The target is a bacterial protein containing a DUF4288 domain. Its binding site is mainly one helix, where charged side chains sit beside a small hydrophobic patch, together with the following loop and nearby strand residues.

Target sequence: MTYSKNVAPYGWYVASYLLRFVELDQSGNDDPEKRFISWENTVLIKAQNLDEAYDKTVEIALAATEPYKGGEDGVNMQWVFEGLTDILPIYEELGDGAEIMWAEYGPRKLRNIRKRIREKSEMYQ

Starting nanobody: DVQLVESGGGLVQPGGSLRLSCAASGFTFSSYSMSWFRQAPGKEREFIGAIFKYTGITYYAVSEKGRFTISRDNSKNTLYLQMNSLRPEDTAVYYCAASRRVLITGLESEYDYWGQGTLVTVSS

Computed backbone of the complex, before any changes:
Amino acid sequence: MTYSKNVAPYGWYVASYLLRFVELDQSGNDDPEKRFISWENTVLIKAQNLDEAYDKTVEIALAATEPYKGGEDGVNMQWVFEGLTDILPIYEELGDGAEIMWAEYGPRKLRNIRKRIREKSEMYQ
Amino acid sequence: DVQLVESGGGLVQPGGSLRLSCAASGFTFSSYSMSWFRQAPGKEREFIGAIFKYTGITYYAVSEKGRFTISRDNSKNTLYLQMNSLRPEDTAVYYCAASRRVLITGLESEYDYWGQGTLVTVSS
Repeated sequence: MTYSKNVAPYGWYVASYLLRFVELDQSGNDDPEKRFISWENTVLIKAQNLDEAYDKTVEIALAATEPYKGGEDGVNMQWVFEGLTDILPIYEELGDGAEIMWAEYGPRKLRNIRKRIREKSEMYQ
Repeated sequence: DVQLVESGGGLVQPGGSLRLSCAASGFTFSSYSMSWFRQAPGKEREFIGAIFKYTGITYYAVSEKGRFTISRDNSKNTLYLQMNSLRPEDTAVYYCAASRRVLITGLESEYDYWGQGTLVTVSS
């Protein structure tokens, strides 16, 4: 079976993007040295090609950035879109066991590999 | 040869409703994200909201959330703004704008084409 690179045979892509939390009335919100809370969101995207998938992901991310007032004091807040961190075609039909993401890590001591492992009870929120 | 023409403005009483239209020609409408802006007398032009070209998702400035609805009809090359519960402070010239960019956040520099505007006056 041959795959076309960067083409999802079933039309699905997985994409990740970063949002940065900003309190709009604070100074220095454009200062690259200032620290901000950030979130990386991962979404499924239906698209005919990678370029469309990328662009749809940008639109979805921007929809999450409407400014709002939060807390008892009505602080002006905004999640700011920073960009995509990844986009990959899904080569398998969606279903149990379908691989949608992967990552390779360089050589590490076994004890450090094992430090990432969480028990089933630790998966609950 | 590109045109964006707003219509539907006029005089309306406080609490009333008004629907603005923006007719587009001279470009492939469905390939552009569309936005509404307004400019009150003596004020800077302000962003109202946008509707994205691929998903059709809408995005609104905080001040307009809940009262205004943006929609589009690609078959008619037309953008709409439904305005409800109008207040005297909504009095402004309303502009539509088009951007071929995907990344739009409501900054005027993001837009390629602008309409001439339609006046909305909210007064008793």

The structures and binding effects described here are computed, not measured, and may be mistaken. Numbering is sequential along each chain, without an antibody scheme.

Initially, the nanobody's CDR2 loop lies against target Glu59 and its neighbors, while CDR3 reaches target Val58, Leu62 and Phe81. Each variant is made from, and compared with, the working design, the best so far. All mutations are in the binder.

## Variant 1: positions 53 and 54

In CDR2, lysine 53 goes to tyrosine and tyrosine 54 to asparagine. Lys53 grazes target Glu59; Tyr54 lies against target Glu52, Asp55, Lys56 and Glu59, its backbone hydrogen-bonding to the last. Our calculations indicate that the pair strongly disfavors complex formation. No reliable pose emerges, perhaps because asparagine cannot replace the ring's broad packing.

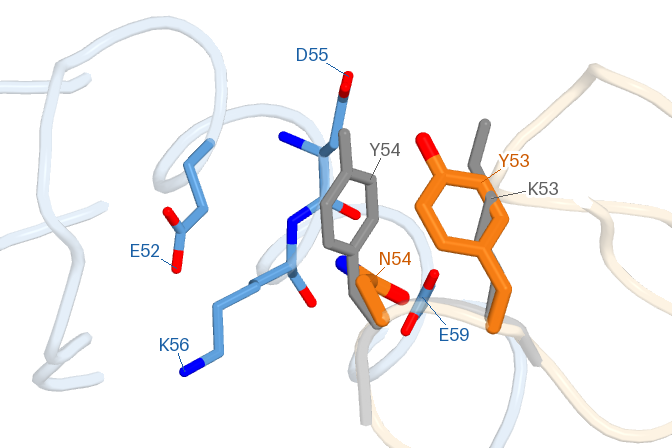
Lysine 53 to tyrosine and tyrosine 54 to asparagine, overlaid on the earlier pose (old side chains gray, new orange), with target Glu52, Asp55, Lys56 and Glu59 in blue. These views use one predicted model apiece and draw its polar contacts as dashes; the text goes by what most predictions agree on, which may be fewer bonds.

## Variant 2: positions 57 and 104

Isoleucine 57 in CDR2, touching target Ala63, goes to leucine; isoleucine 104 in CDR3, grazing target Leu62, goes to glycine. This variant is predicted to bind more strongly, and becomes the working design. Leu57 adds target Ile60, while Gly104 stays marginal. Leucine's shape may suit this hydrophobic patch, though either mutation could be responsible.

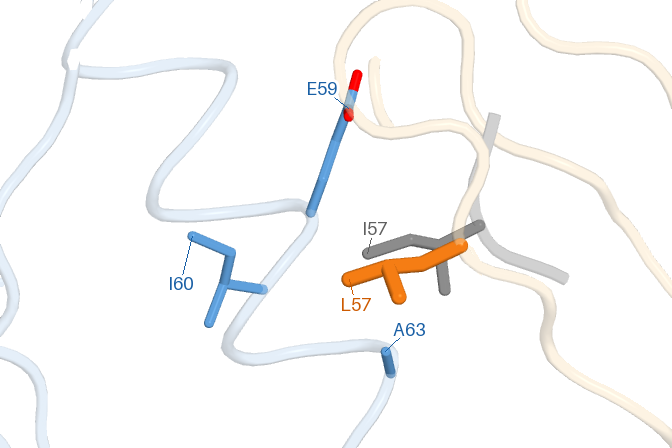
Isoleucine 57 to leucine, with target Glu59, Ile60 and Ala63.

## Variant 3: positions 54 and 57

Tyrosine 54, on the target helix's charged stretch, goes to lysine; leucine 57, against target Ile60 and Ala63, goes to methionine. These mutations are expected to weaken binding greatly. The nanobody cannot be placed confidently. Lysine lacks the ring and may be repelled by target Lys56, despite the surrounding acids.

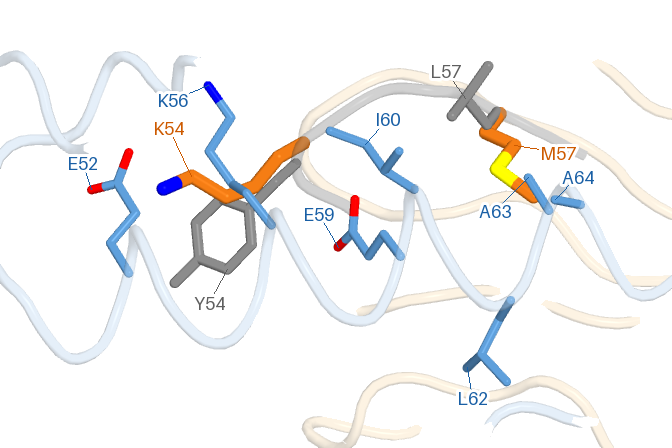
Tyrosine 54 to lysine and leucine 57 to methionine, overlaid on the earlier pose near target Lys56, Ile60 and Ala63.

## Variant 4: positions 52 and 103

Phenylalanine 52 in CDR2, against target Glu59, Leu62 and Ala63, goes to tryptophan; leucine 103 in CDR3, brushing target Leu62, goes to isoleucine. Our calculations indicate that this disfavors complex formation. Both positions keep their partners, so the contacts do not explain the loss.

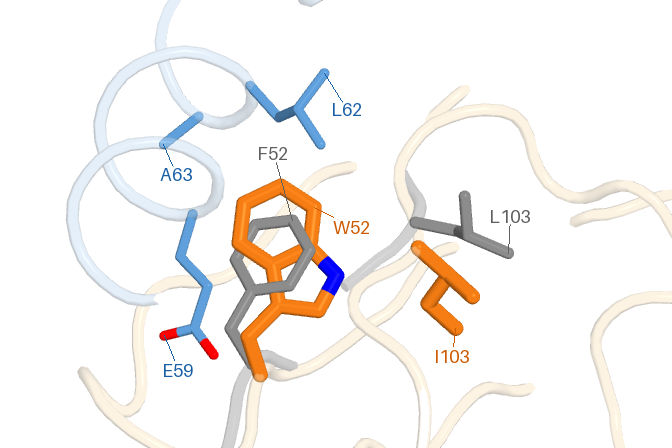
Phenylalanine 52 to tryptophan and leucine 103 to isoleucine, with target Glu59, Leu62 and Ala63.

## Variant 5: positions 52 and 54

Phenylalanine 52 to asparagine and tyrosine 54 to lysine replace rings spanning the target helix from Glu52 to Ala63. The variant is predicted to bind far less strongly. It has no dependable pose, plausibly because these polar side chains cover the helix poorly.

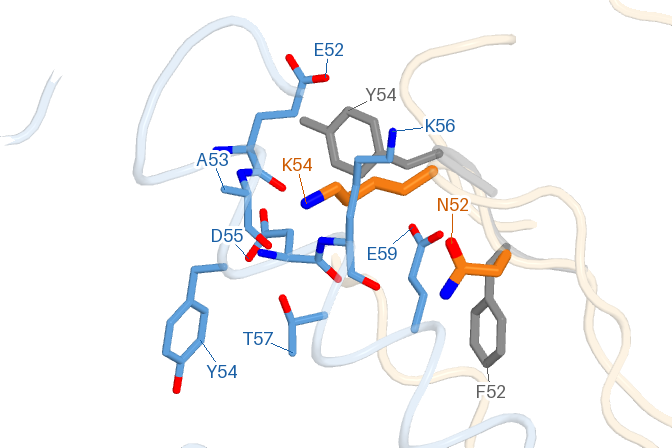
Phenylalanine 52 to asparagine and tyrosine 54 to lysine, overlaid on the earlier pose near target Glu52, Lys56 and Glu59.

## Variant 6: positions 55 and 59

In CDR2, threonine 55, hydrogen-bonded to target Glu59 through backbone and side chain, goes to arginine. Tyrosine 59, against target Thr65 and Glu66, goes to asparagine. Binding is expected to weaken sharply, and no convincing complex emerges. Arginine may be too long to replace threonine despite its attractive charge, and losing the ring may also matter.

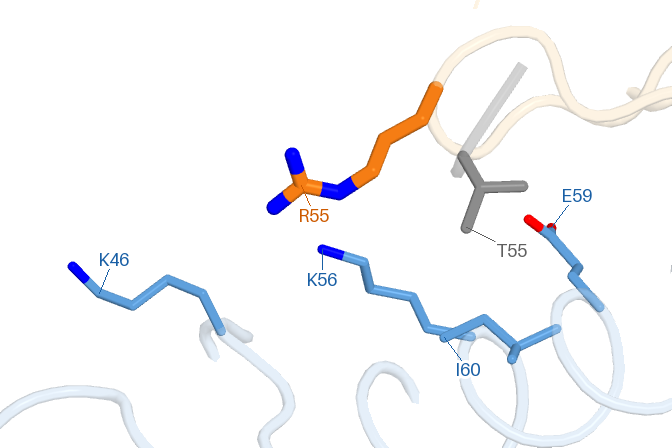
Threonine 55 to arginine, overlaid on the earlier pose near target Lys56, Glu59 and Ile60.

## Variant 7: positions 52 and 59

Phenylalanine 52, on the target helix, goes to valine; tyrosine 59, on the following target loop, goes to aspartate. Our calculations indicate that complex formation is strongly disfavored, with no settled pose. Both replacements offer less packing surface, and aspartate may repel target Glu66.

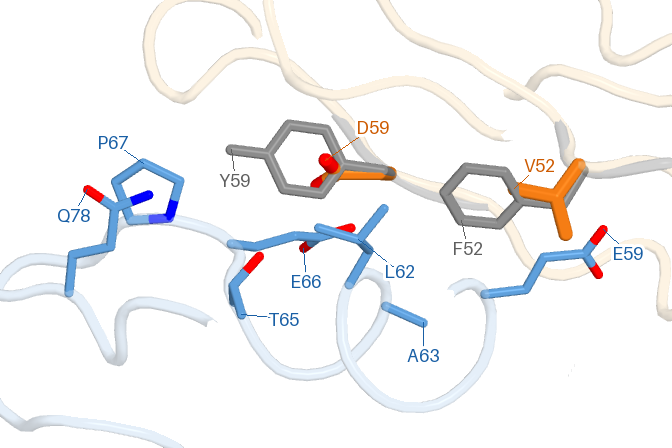
Phenylalanine 52 to valine and tyrosine 59 to aspartate, overlaid on the earlier pose near target Leu62, Thr65 and Glu66.

## Variant 8: positions 33 and 57

Serine 33 in CDR1, without lasting target contact, goes to valine; leucine 57, against target Ile60 and Ala63, goes to phenylalanine. The variant is computed to bind less strongly. Val33 remains unengaged, Phe57 keeps leucine's partners, and binder Leu103 gains target Val58 and Phe81. These contacts leave the decline unexplained.

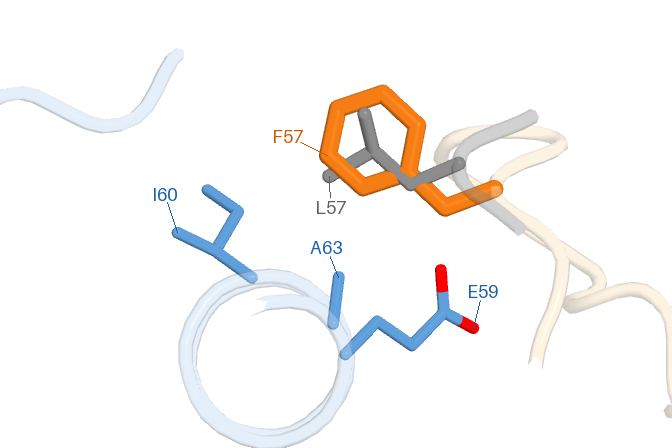
Leucine 57 to phenylalanine, with target Glu59, Ile60 and Ala63.

## Variant 9: positions 54 and 102

Tyrosine 54, on the target's charged stretch, goes to histidine; valine 102 in CDR3, against target Asp55, Val58 and Glu59, goes to isoleucine. The pair is expected to leave binding about as is, and is not carried forward. His54 loses only target Glu52, and Ile102 keeps valine's partners. Another flat ring can apparently do much of tyrosine's job.

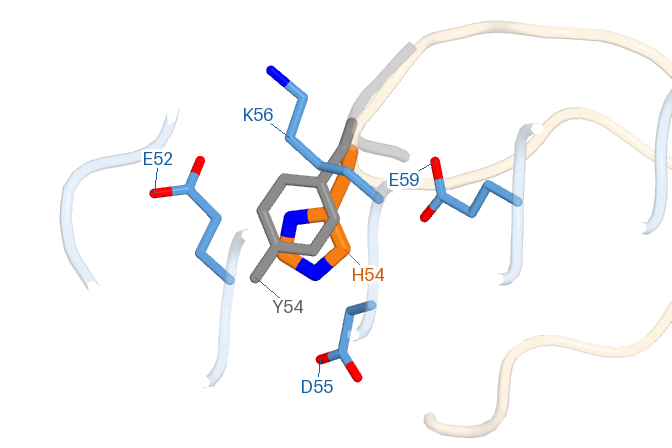
Tyrosine 54 to histidine, with target Glu52, Asp55, Lys56 and Glu59.

## Variant 10: positions 54 and 102

At the same helix contacts, tyrosine 54 goes to aspartate and valine 102 again to isoleucine. Our calculations indicate that this strongly disfavors complex formation, leaving the pose uncertain. Only position 54 differs from variant 9, which implicates aspartate: it has no ring and is probably repelled by target Glu52, Asp55 and Glu59.

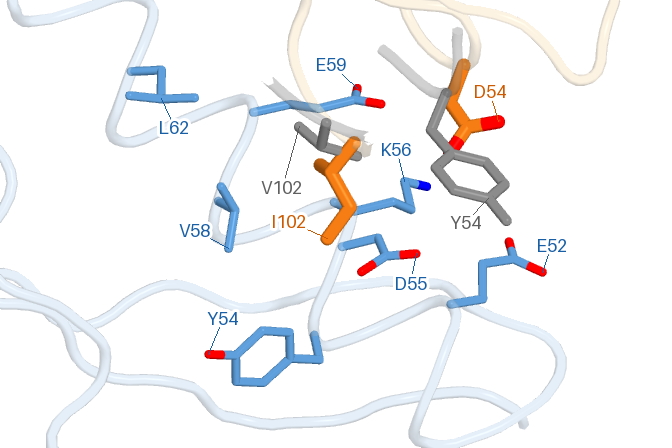
Tyrosine 54 to aspartate and valine 102 to isoleucine, overlaid on the earlier pose near target Asp55, Val58 and Glu59.

## Variant 11: positions 52 and 57

Phenylalanine 52 goes to leucine and leucine 57 back to isoleucine; both old residues touch the target helix around Ala63. The variant is predicted to bind far less strongly, and lacks a reliable pose. Since the starting design docks with Ile57, the missing ring is the likelier cause.

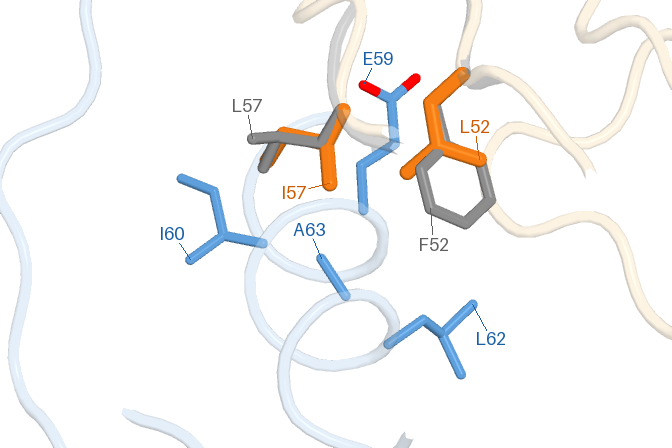
Phenylalanine 52 to leucine and leucine 57 to isoleucine, overlaid on the earlier pose near target Ile60, Leu62 and Ala63.

## Variant 12: positions 102 and 103

Valine 102, against target Asp55, Val58 and Glu59, goes to leucine; leucine 103, grazing target Leu62, goes to serine. These mutations are expected to improve binding, and both enter the working design. Leu102 only brushes target Val58 and Leu62, and Ser103 skims target Leu62 and Phe81. Such light contacts do not explain the gain.

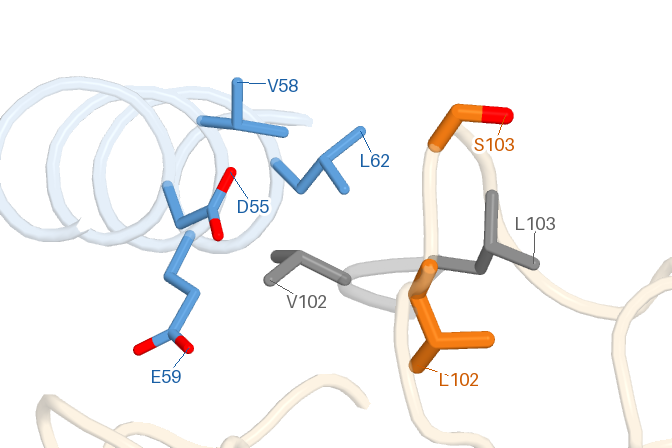
Valine 102 to leucine and leucine 103 to serine, with target Asp55, Val58, Glu59 and Leu62.

## Variant 13: positions 55 and 103

Threonine 55, touching target Lys56 and hydrogen-bonded to target Glu59, goes to alanine; serine 103, skimming target Leu62 and Phe81, goes to isoleucine. Our calculations indicate much less favorable complex formation, without a trustworthy pose. Losing threonine's hydroxyl is a plausible cause, although Ile103 may contribute.

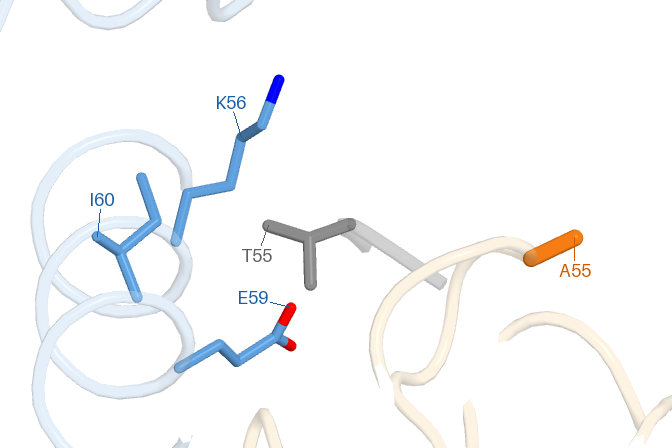
Threonine 55 to alanine, overlaid on the earlier pose near target Lys56, Glu59 and Ile60.

## Variant 14: positions 102 and 106

In CDR3, leucine 102, brushing target Val58 and Leu62, and glycine 106, without stable contact, both go to phenylalanine. The variant is computed to bind more strongly, and becomes the working design. Both rings rest on target Leu62, and binder Arg101 gains target Asp55, while binder Leu57 loses target Ile60. Covering the hydrophobic Leu62 may explain the benefit, though neither ring is tested alone.

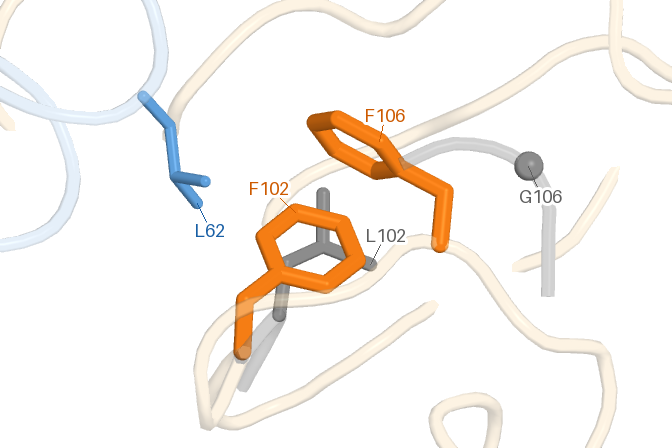
Leucine 102 and glycine 106 to phenylalanine, with target Leu62.

## Variant 15: positions 53 and 55

Lysine 53 goes to arginine and threonine 55 to glutamine. Both old residues hydrogen-bond to target Glu59 through their backbones, threonine also through its hydroxyl. The pair is expected to weaken binding greatly. No clear pose emerges; the longer glutamine may disrupt this compact network.

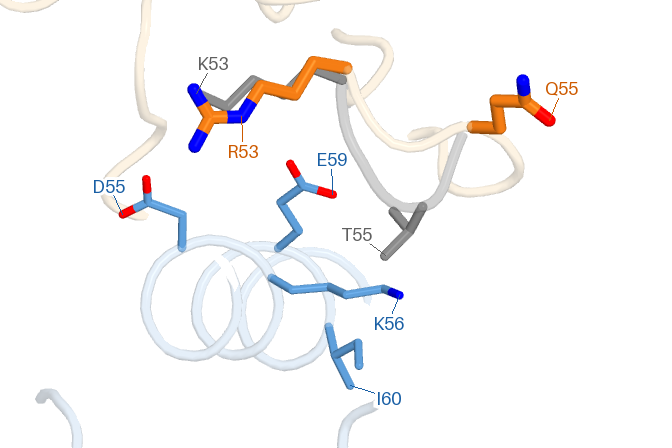
Lysine 53 to arginine and threonine 55 to glutamine, overlaid on the earlier pose near target Asp55, Lys56 and Glu59.

## Variant 16: positions 54 and 102

Tyrosine 54, packed along the helix with its backbone bonded to target Glu59, goes to proline; phenylalanine 102, on target Leu62, goes to valine. The variant is predicted to bind far less strongly, and cannot be positioned reliably. Both aromatic rings are gone, and proline, lacking a backbone NH, probably breaks the bond to Glu59.

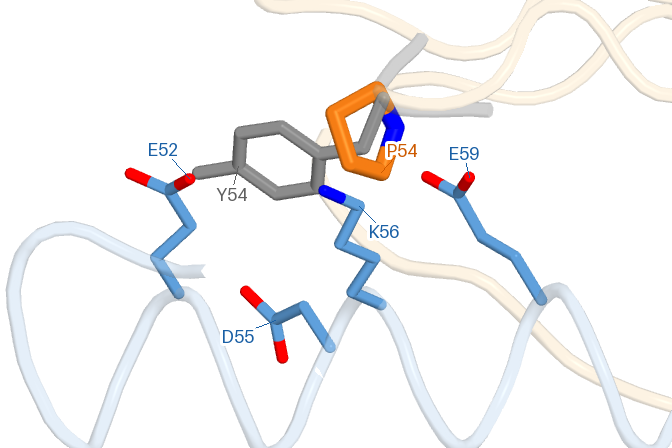
Tyrosine 54 to proline, overlaid on the earlier pose near target Glu52, Asp55, Lys56 and Glu59.

## What the predictions favor

The best design is variant 14, predicted to bind far better than the start, with a confidently modelled interface. It carries Leu57, Phe102, Ser103, Gly104 and Phe106.

Final sequence: DVQLVESGGGLVQPGGSLRLSCAASGFTFSSYSMSWFRQAPGKEREFIGAIFKYTGLTYYAVSEKGRFTISRDNSKNTLYLQMNSLRPEDTAVYYCAASRRFSGTFLESEYDYWGQGTLVTVSS

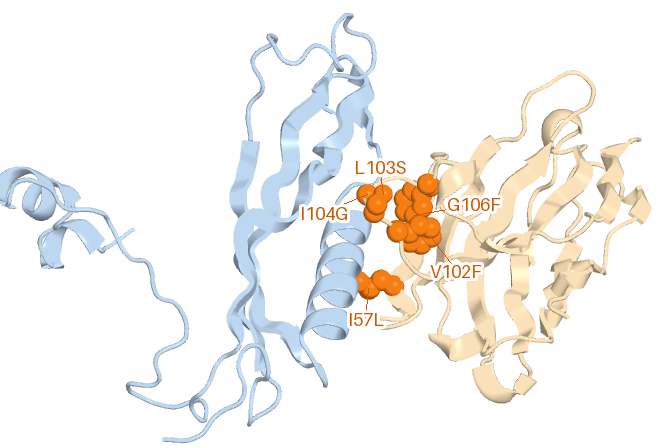
The final complex, with the target pale blue, the binder pale orange and side chains that differ from the start as orange spheres.

The predictions favor a CDR2 that holds target Glu59 through the backbones of binder residues 53 to 55 and the hydroxyl of Thr55. Around this they favor aromatic binder residues: phenylalanine at 52, tyrosine or possibly histidine at 54, and tyrosine at 59, which in the final model hydrogen-bonds to target Gln78 and the backbone of target Thr65. The backbone of framework Tyr60 adds a bond to target Glu66.

For the hydrophobic patch, they favor binder Leu57 on target Ala63 and binder Phe102 and Phe106 on target Leu62, accompanied by small residues at 103 and 104. Binder Arg101 forms a salt bridge with target Asp55.

They disfavor lysine, aspartate, asparagine or proline at binder position 54, and replacements of binder Phe52, Thr55 or Tyr59. Because the mutations come in pairs, most of these single-position preferences remain inferences.